# Review of a minibinder against a cyanobacterial ASCH domain protein

The target is an ASCH domain-containing protein from Cyanophyceae, possibly one domain of a longer chain. Its site is rich in arginine and lysine, with hydrophobic side chains and exposed loop backbone among them.

Target sequence: MSSILLSIRPEYAKKIFNCTKTVELRRVRPRLLNEGDLVVMYVSSPEKAVLGSFKVDSIVEKPIGKLWDEVEKIAGISNEEFYDYYKGIKVGVGIFLKDIRRFTQPVELHRLRNKLPDLKPPQSFRYLTDRQFNTVNSLGER

Starting 64-residue minibinder: NEDEELARKFKKFYKRVKGMSFKKAVELLKKEFAPEYVEELKDILSAAYDNNLSEEYVPKLILP

Structure prediction before any mutation:
């Protein structure tokens, strides 16, 4: 079992939390991430905070056109934005979300640094140890 | 910034290794990058190999 800290842009995080986006699109499959694993979402500038979590429902890797056909209604992205994102890429990754939870208290970057000074928010994603994951989750439920 | 530097370093690395086997490329990756980046960079390298990616697109793989 694995967990990751996943960086997400504020506009897409909003759609995840209001449940209009139930798949996250990536260019790179986190190979250690599997169905049932937990993800904490670092929402990038201007938020700069871990705002919540989700559980991985499933992960698909598909040719770009087939991926679009599967996710167009739930990815929170336009056709134009989708194909621009995958320009030069043959196979895309869809991480399907379930059990989306918003933390009761956002874990701002300064709180994260105080408890986990060796953990920097990733550009895309970062594998967490169980200790790191539990710390972030505990901070968010305070 | 730190992320731009990592992307440029990885692009140069990928350009050098893309003709090698994935196994050999991973061996070199472990020697040349800080341990805390290795698992993520392995995933990025795997995606680059699977896509037979041109090195100009490699920096996109480091972004969300």
């Amino acid at each position: 079992m694995s967990s990751i800290l996943l960086s997400i842009r504020p506009e897409y995080a909003k759609k995840i939390f209001n449940c209009t986006k139930t798949v996250e699109l990536r260019r790179v499959r986190p190979r250690l991430l599997n169905e049932g694993d937990l993800v904490v979402m670092y929402v990038s500038s201007p938020e700069k905070a871990v705002l919540g979590s989700f559980k991985v429902d499933s992960i698909v890797e598909k040719p770009i056109g087939k991926l679009w056909d599967e996710v167009e209604k739930i990815a929170g992205i336009s056709n134009e934005e989708f194909y621009d994102y995958y320009k030069g890429i043959k196979v895309g990754v869809g991480i399907f979300l379930k059990d989306i939870r918003r933390f009761t208290q956002p874990v701002e970057l300064h709180r994260l640094r105080n408890k986990l000074p060796d953990l920097k928010p990733p550009q895309s994603f970062r594998y967490l140890t169980d200790r790191q994951f539990n710390t972030v989750n505990s901070l968010g439920e305070r | 910034n730190e992320d731009e530097e990592l992307a440029r370093k990885f692009k140069k690395f990928y350009k050098r290794v893309k003709g090698m086997s994935f196994k050999k490329a991973v061996e070199l990756l472990k020697k040349e990058f800080a341990p805390e980046y290795v698992e993520e960079l392995k995933d990025i390298l795997s995606a680059a190999y699977d896509n037979n990616l041109s090195e100009e697109y490699v920096p996109k793989l480091i972004l969300p």

All structures and outcomes here are computed, and none comes from a laboratory measurement. Each round makes replacements in the baseline, the best binder so far.

Round 1. The S46E and K60D variant, modelled with the target, is seemingly a weaker binder. S46 hydrogen-bonds to target R31, while K60 lies against target R27 and bonds to the K87 backbone. Acids might seem suited to these arginines, but the variant cannot be placed reliably, perhaps partly because aspartate lacks lysine's reach.

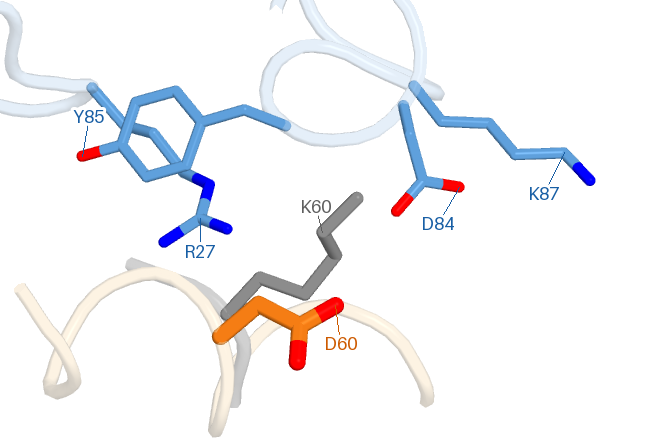
K60D is shown with the old side chain gray, the new one orange, and target R27, D84, Y85 and K87 blue. Dashes in these pictures mark polar contacts in a single prediction; some don't hold up in repeat predictions, and the text doesn't count them.

Round 2. The predicted outcome of N51F and L63D is a loss of binding. N51 hydrogen-bonds to the target backbone at K90 and V91, which a phenyl ring cannot do, while L63 only grazes the target. No dependable pose emerges, and either replacement could be responsible.

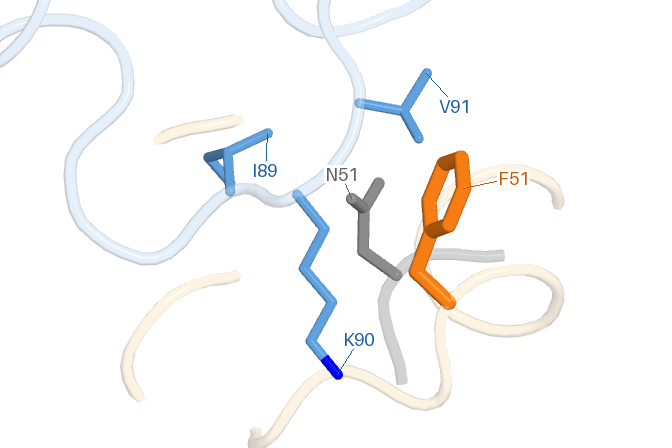
N51F is shown with target I89, K90 and V91.

Round 3. In modelled binding, D3E and P64Q presumably make the binder superior to the baseline. The longer E3 still rests against target Q123 and now bonds to its backbone. The binder's backbone at position 64 exchanges hydrogen bonds with target R27 and Y85 for one with R9. Neither replacement is tested alone, and both carry forward.

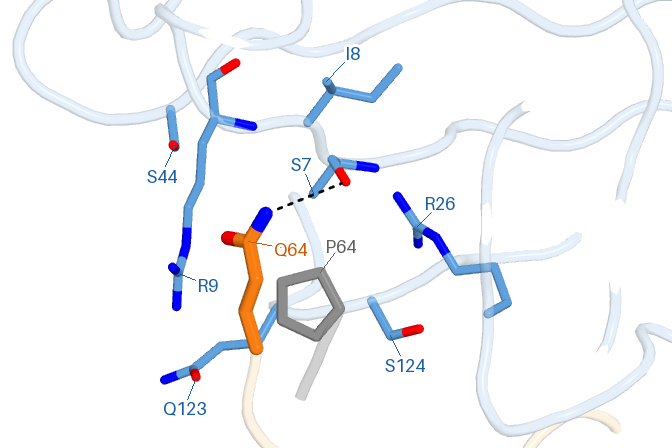
P64Q is shown with target residues including S7, R9, R26 and Q123.

Round 4. With L61P and Q64A, predicted association is strongly disfavored relative to the baseline. The binder shifts pose: P61 loses leucine's packing against target R27 and V28, and position 64 leaves target R9 to brush K90. Proline may distort the fourth helix, though its effect is not isolated.

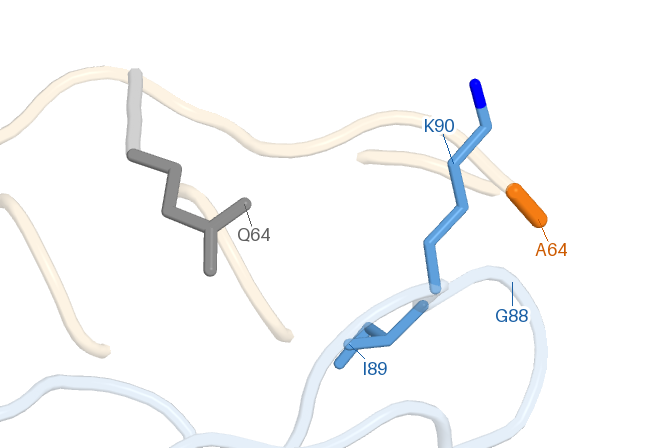
Q64A is shown near target G88, I89 and K90, with the old binder laid onto the new pose.

Round 5. The D43Y and Q64I variant is modelled as a far weaker binder, with no reliable placement. D43, in the third helix, nestles among target P30, R31, F125 and Y127, hydrogen-bonding to Y127 and the R31 backbone. Tyrosine is plausibly too large there, although Q64I may also contribute.

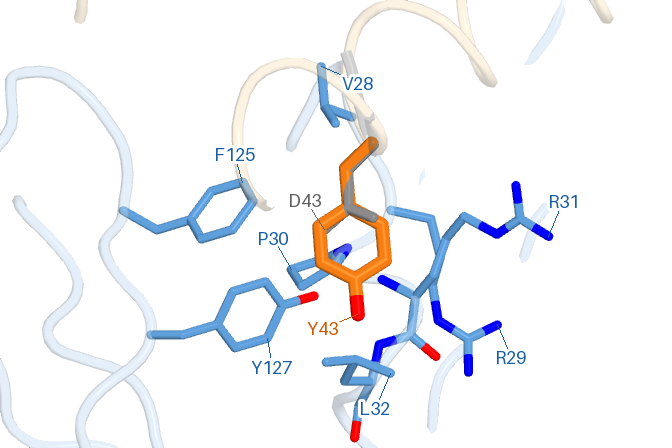
D43Y is laid onto the earlier pose beside target P30, R31, F125 and Y127.

Round 6. The computed outcome of N52S is a large loss of binding. N52 sits in a binder loop and only brushes target K90, yet the variant has no dependable pose. The contacts do not explain this.

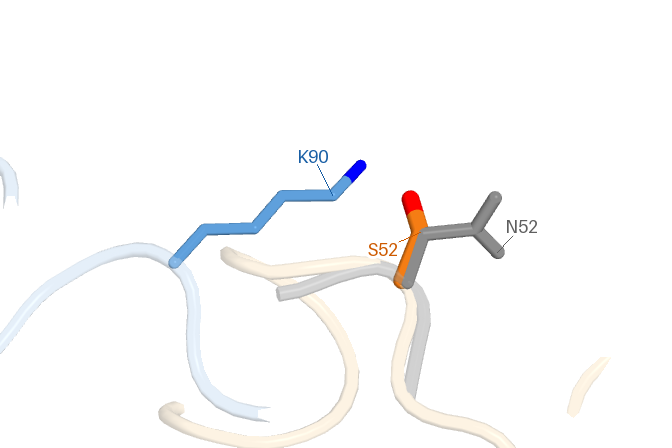
N52S is laid onto the earlier pose beside target K90.

Round 7. E2K and E3Q are expected to make binding far inferior to the baseline. In the first helix, E2 forms a salt bridge with target K120, and E3 bonds to the target's Q123 backbone. The variant's placement is uncertain, plausibly because a positive charge now faces K120 and the neighboring acid is gone too.

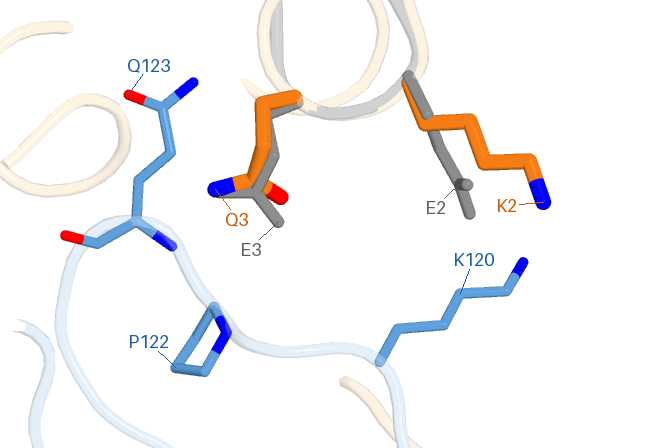
E2K and E3Q are laid onto the earlier pose beside target K120, P122 and Q123.

Round 8. For the binder carrying N1Y and D43E, modelled association is strongly disfavored. No reliable pose remains. Since N1 has no lasting target contact, suspicion falls on D43E, whose extra methylene could misalign the hydrogen bonds to target R31 and Y127 despite preserving the charge.

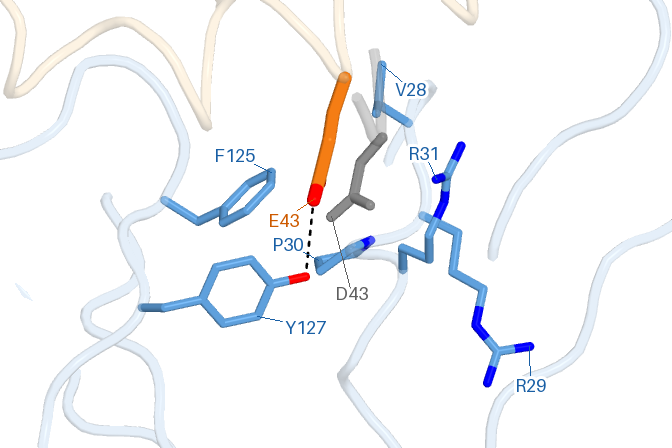
D43E is shown with target residues including P30, R31, F125 and Y127.

Round 9. The E40R variant is, as modelled, a much weaker binder. E40 forms a salt bridge with target R126, lies against F125 and bonds to the Y127 backbone. Arginine presumably turns that attraction into repulsion, and the binder finds no settled position.

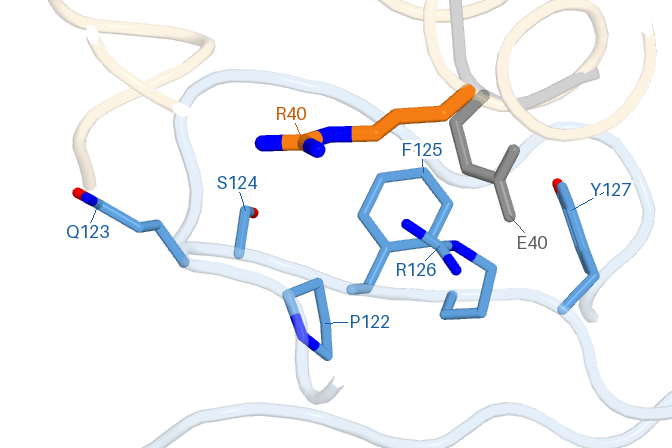
E40R is laid onto the earlier pose beside target F125, R126 and Y127.

Round 10. The predicted outcome of I62F is a large gain in binding. Both side chains only skim target Q123 and S124, so direct contact does not explain it. Elsewhere, E3 gains packing against target P122, while Q64 gains packing against target S7 and a bond to the R9 backbone. The ring may help position the binder's two ends. I62F carries forward.

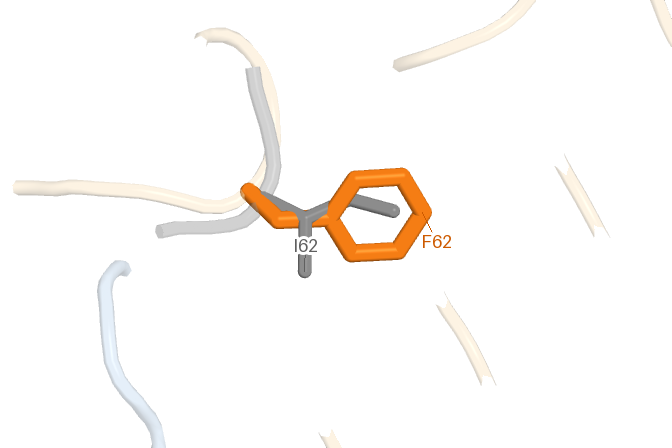
I62F is shown with no target residue close enough to draw.

Round 11. In computed binding, E4K and E40F leave the binder far inferior to the baseline. The pose changes: F40 lies against target R27 and I89, and position 4 loses its faint contact with target Q123. Losing the salt bridge to target R126 is a likely cause, consistent with round 9.

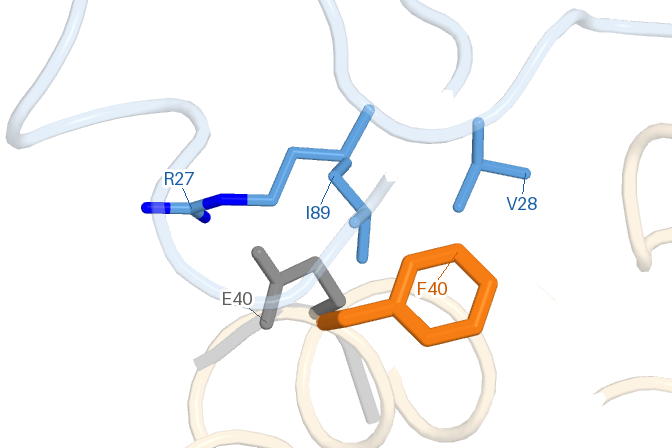
E40F is shown near target R27, V28 and I89, with the old binder laid onto the new pose.

Round 12. With Q64P, predicted association is on par with the baseline. Q64 touches target S7 and I8 and hydrogen-bonds to R9, R26, S44, Y85 and Q123, whereas proline keeps only the backbone bond to Y85. That network appears dispensable, hinting that D3E matters more in round 3, although F62 is absent there. Q64 stays.

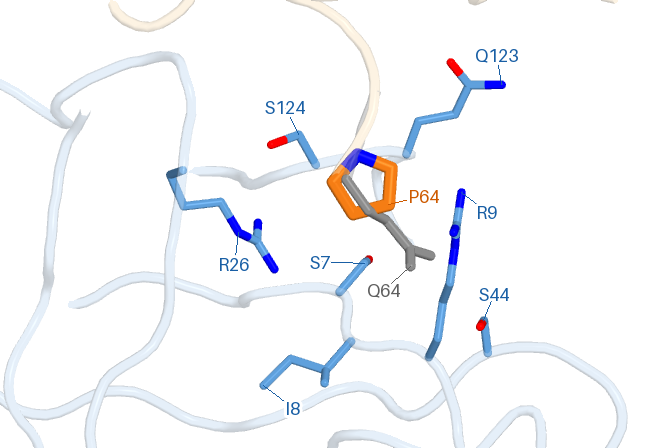
Q64P is shown with target residues including S7, I8, R9 and S44.

Round 13. The E3S and N51D variant is modelled as a far weaker binder and cannot be placed with confidence. Serine may be too short to reach target P122 and Q123 as E3 does. Aspartate lacks the amide hydrogens that N51 can donate to the target backbone at K90 and V91. Either loss could matter.

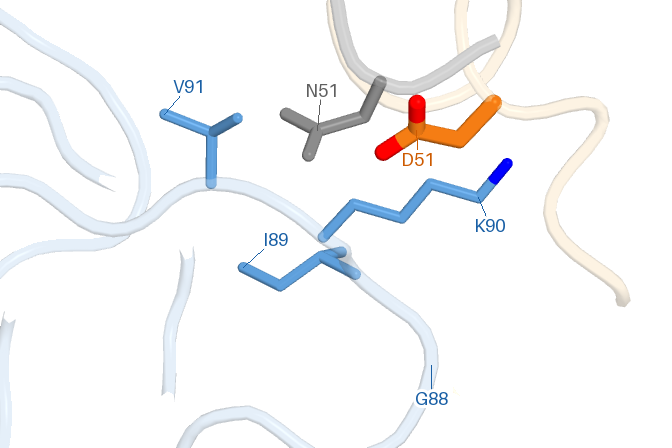
N51D is shown with target G88, I89, K90 and V91.

Round 14. The computed outcome of Y57Q is no real change in binding. Tyrosine's packing against target K87 and G88 gives way to a hydrogen bond with the G88 backbone. Binder L53 gains contact with target I89, while Q64 loses its bond to target Q123. These exchanges seem to balance, and Y57 stays.

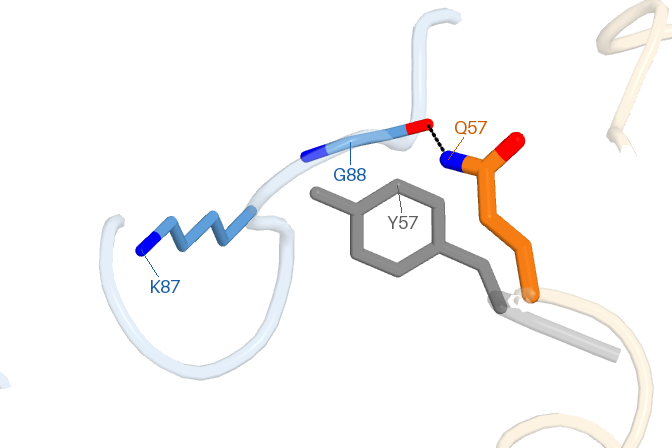
Y57Q is shown with target K87 and G88.

Round 15. In predicted binding, K42I leaves the binder level with the baseline. K42 has no persistent target contact, whereas isoleucine rests against target R31, which also gains salt bridges with binder E39 and D43. Q64 loses bonds to target S44 and Q123. The added contacts bring no net benefit, and K42 stays.

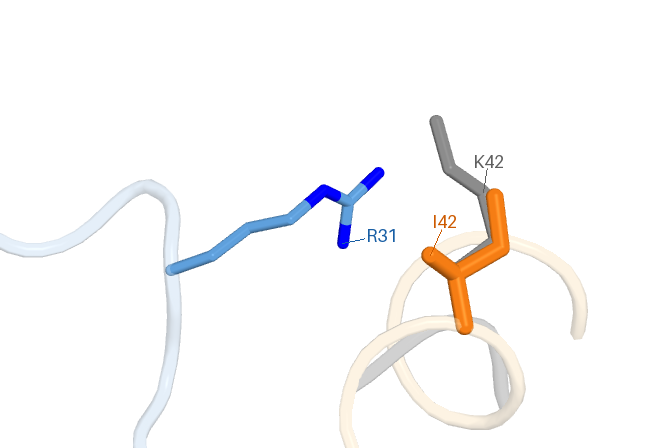
K42I is shown with target R31.

Round 16. For the binder carrying N52Y and L61W, modelled association is strongly disfavored, with no trustworthy pose. Tryptophan may crowd the spot where L61 meets target R27 and V28. However, round 6 shows that replacing N52 alone can be as costly.

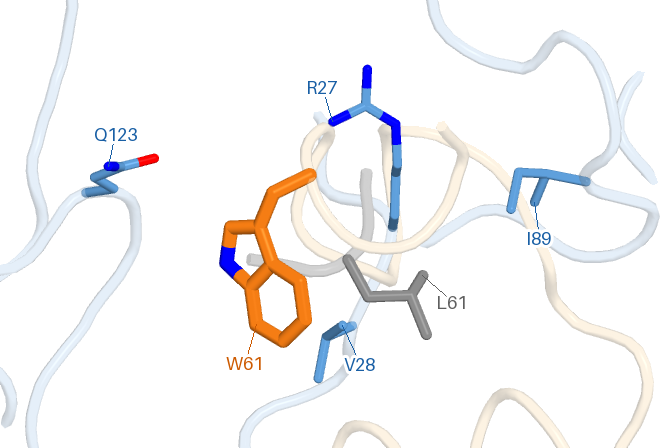
L61W is laid onto the earlier pose beside target R27, V28, I89 and Q123.

Round 17. The E40D and L61F variant is predicted to bind far more weakly, and its position is unresolved. Aspartate keeps the charge but may fall short of target R126 and the Y127 backbone. Phenylalanine also adds bulk beside target R27 and V28, so the cause is not isolated.

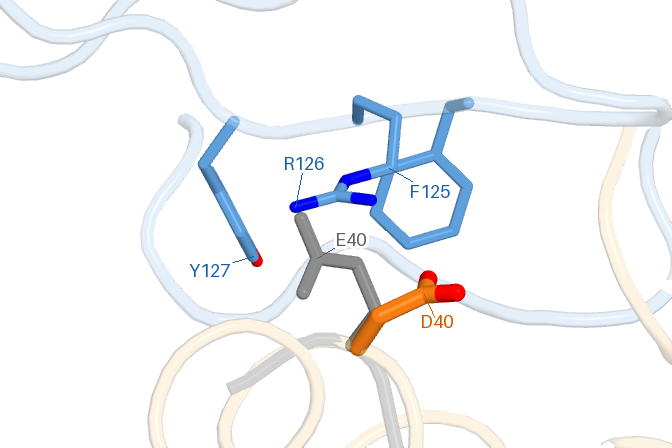
E40D is laid onto the earlier pose beside target F125, R126 and Y127.

Round 18. The expected outcome of I44N is essentially unchanged binding. Isoleucine sits against target V28, which asparagine hardly reaches. Binder K60 loses its bond to target K87, and L61 its packing against target R27. Hydrophobic contact at position 44 seems optional, but I44 stays.

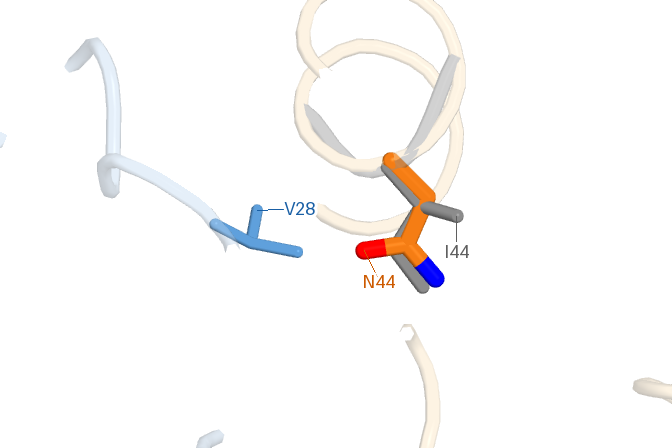
I44N is shown with target V28.

Round 19. In modelled binding, K60Y and L61F make the binder inferior to the baseline. Y60 keeps its packing and backbone bond with target R27 and removes a like-charge pairing, but loses the bond to target K87. F61 retains leucine's partners and adds target I89. Since the K87 bond is lost harmlessly in round 18, the contacts do not clearly explain the decline.

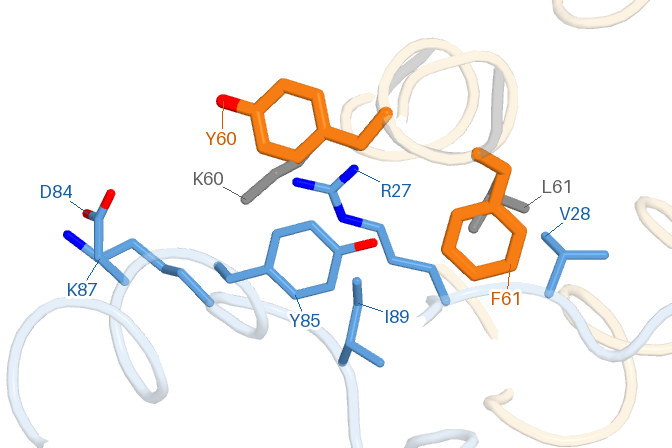
K60Y and L61F are shown with target residues including R27, V28, K87 and I89.

The best design is that of round 10, which carries D3E, I62F and P64Q. It has a confidently modelled interface and is predicted to bind far better than the start.

Final sequence: NEEEELARKFKKFYKRVKGMSFKKAVELLKKEFAPEYVEELKDILSAAYDNNLSEEYVPKLFLQ

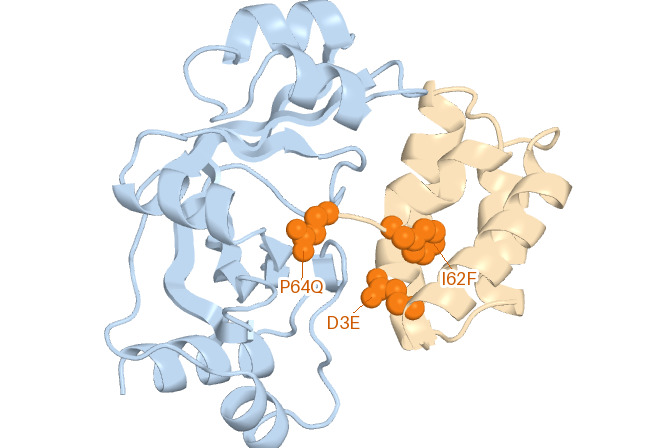
The final complex is shown with the target pale blue, the binder pale orange, and side chains that differ from the start as orange spheres.

The predictions favor a binder that meets this basic site with well-placed acids. Binder E40 pairs with target R126, and D43 fits between target R31 and Y127. In the first helix, E2 faces target K120 and E3 reaches the Q123 backbone. An amide at binder position 51, lysine at 60 and leucine at 61 also appear preferred, though among all these positions only 40 is tested alone. Single replacements favor N52 and F62 despite their scant target contact, while positions 42, 44, 57 and 64 each tolerate an alternative.

The predictions argue against positive charge facing target R126 or K120, and against replacing binder N52. More tentatively, they disfavor changing the length of the acids at 40 and 43, or putting proline or an aromatic ring at 61.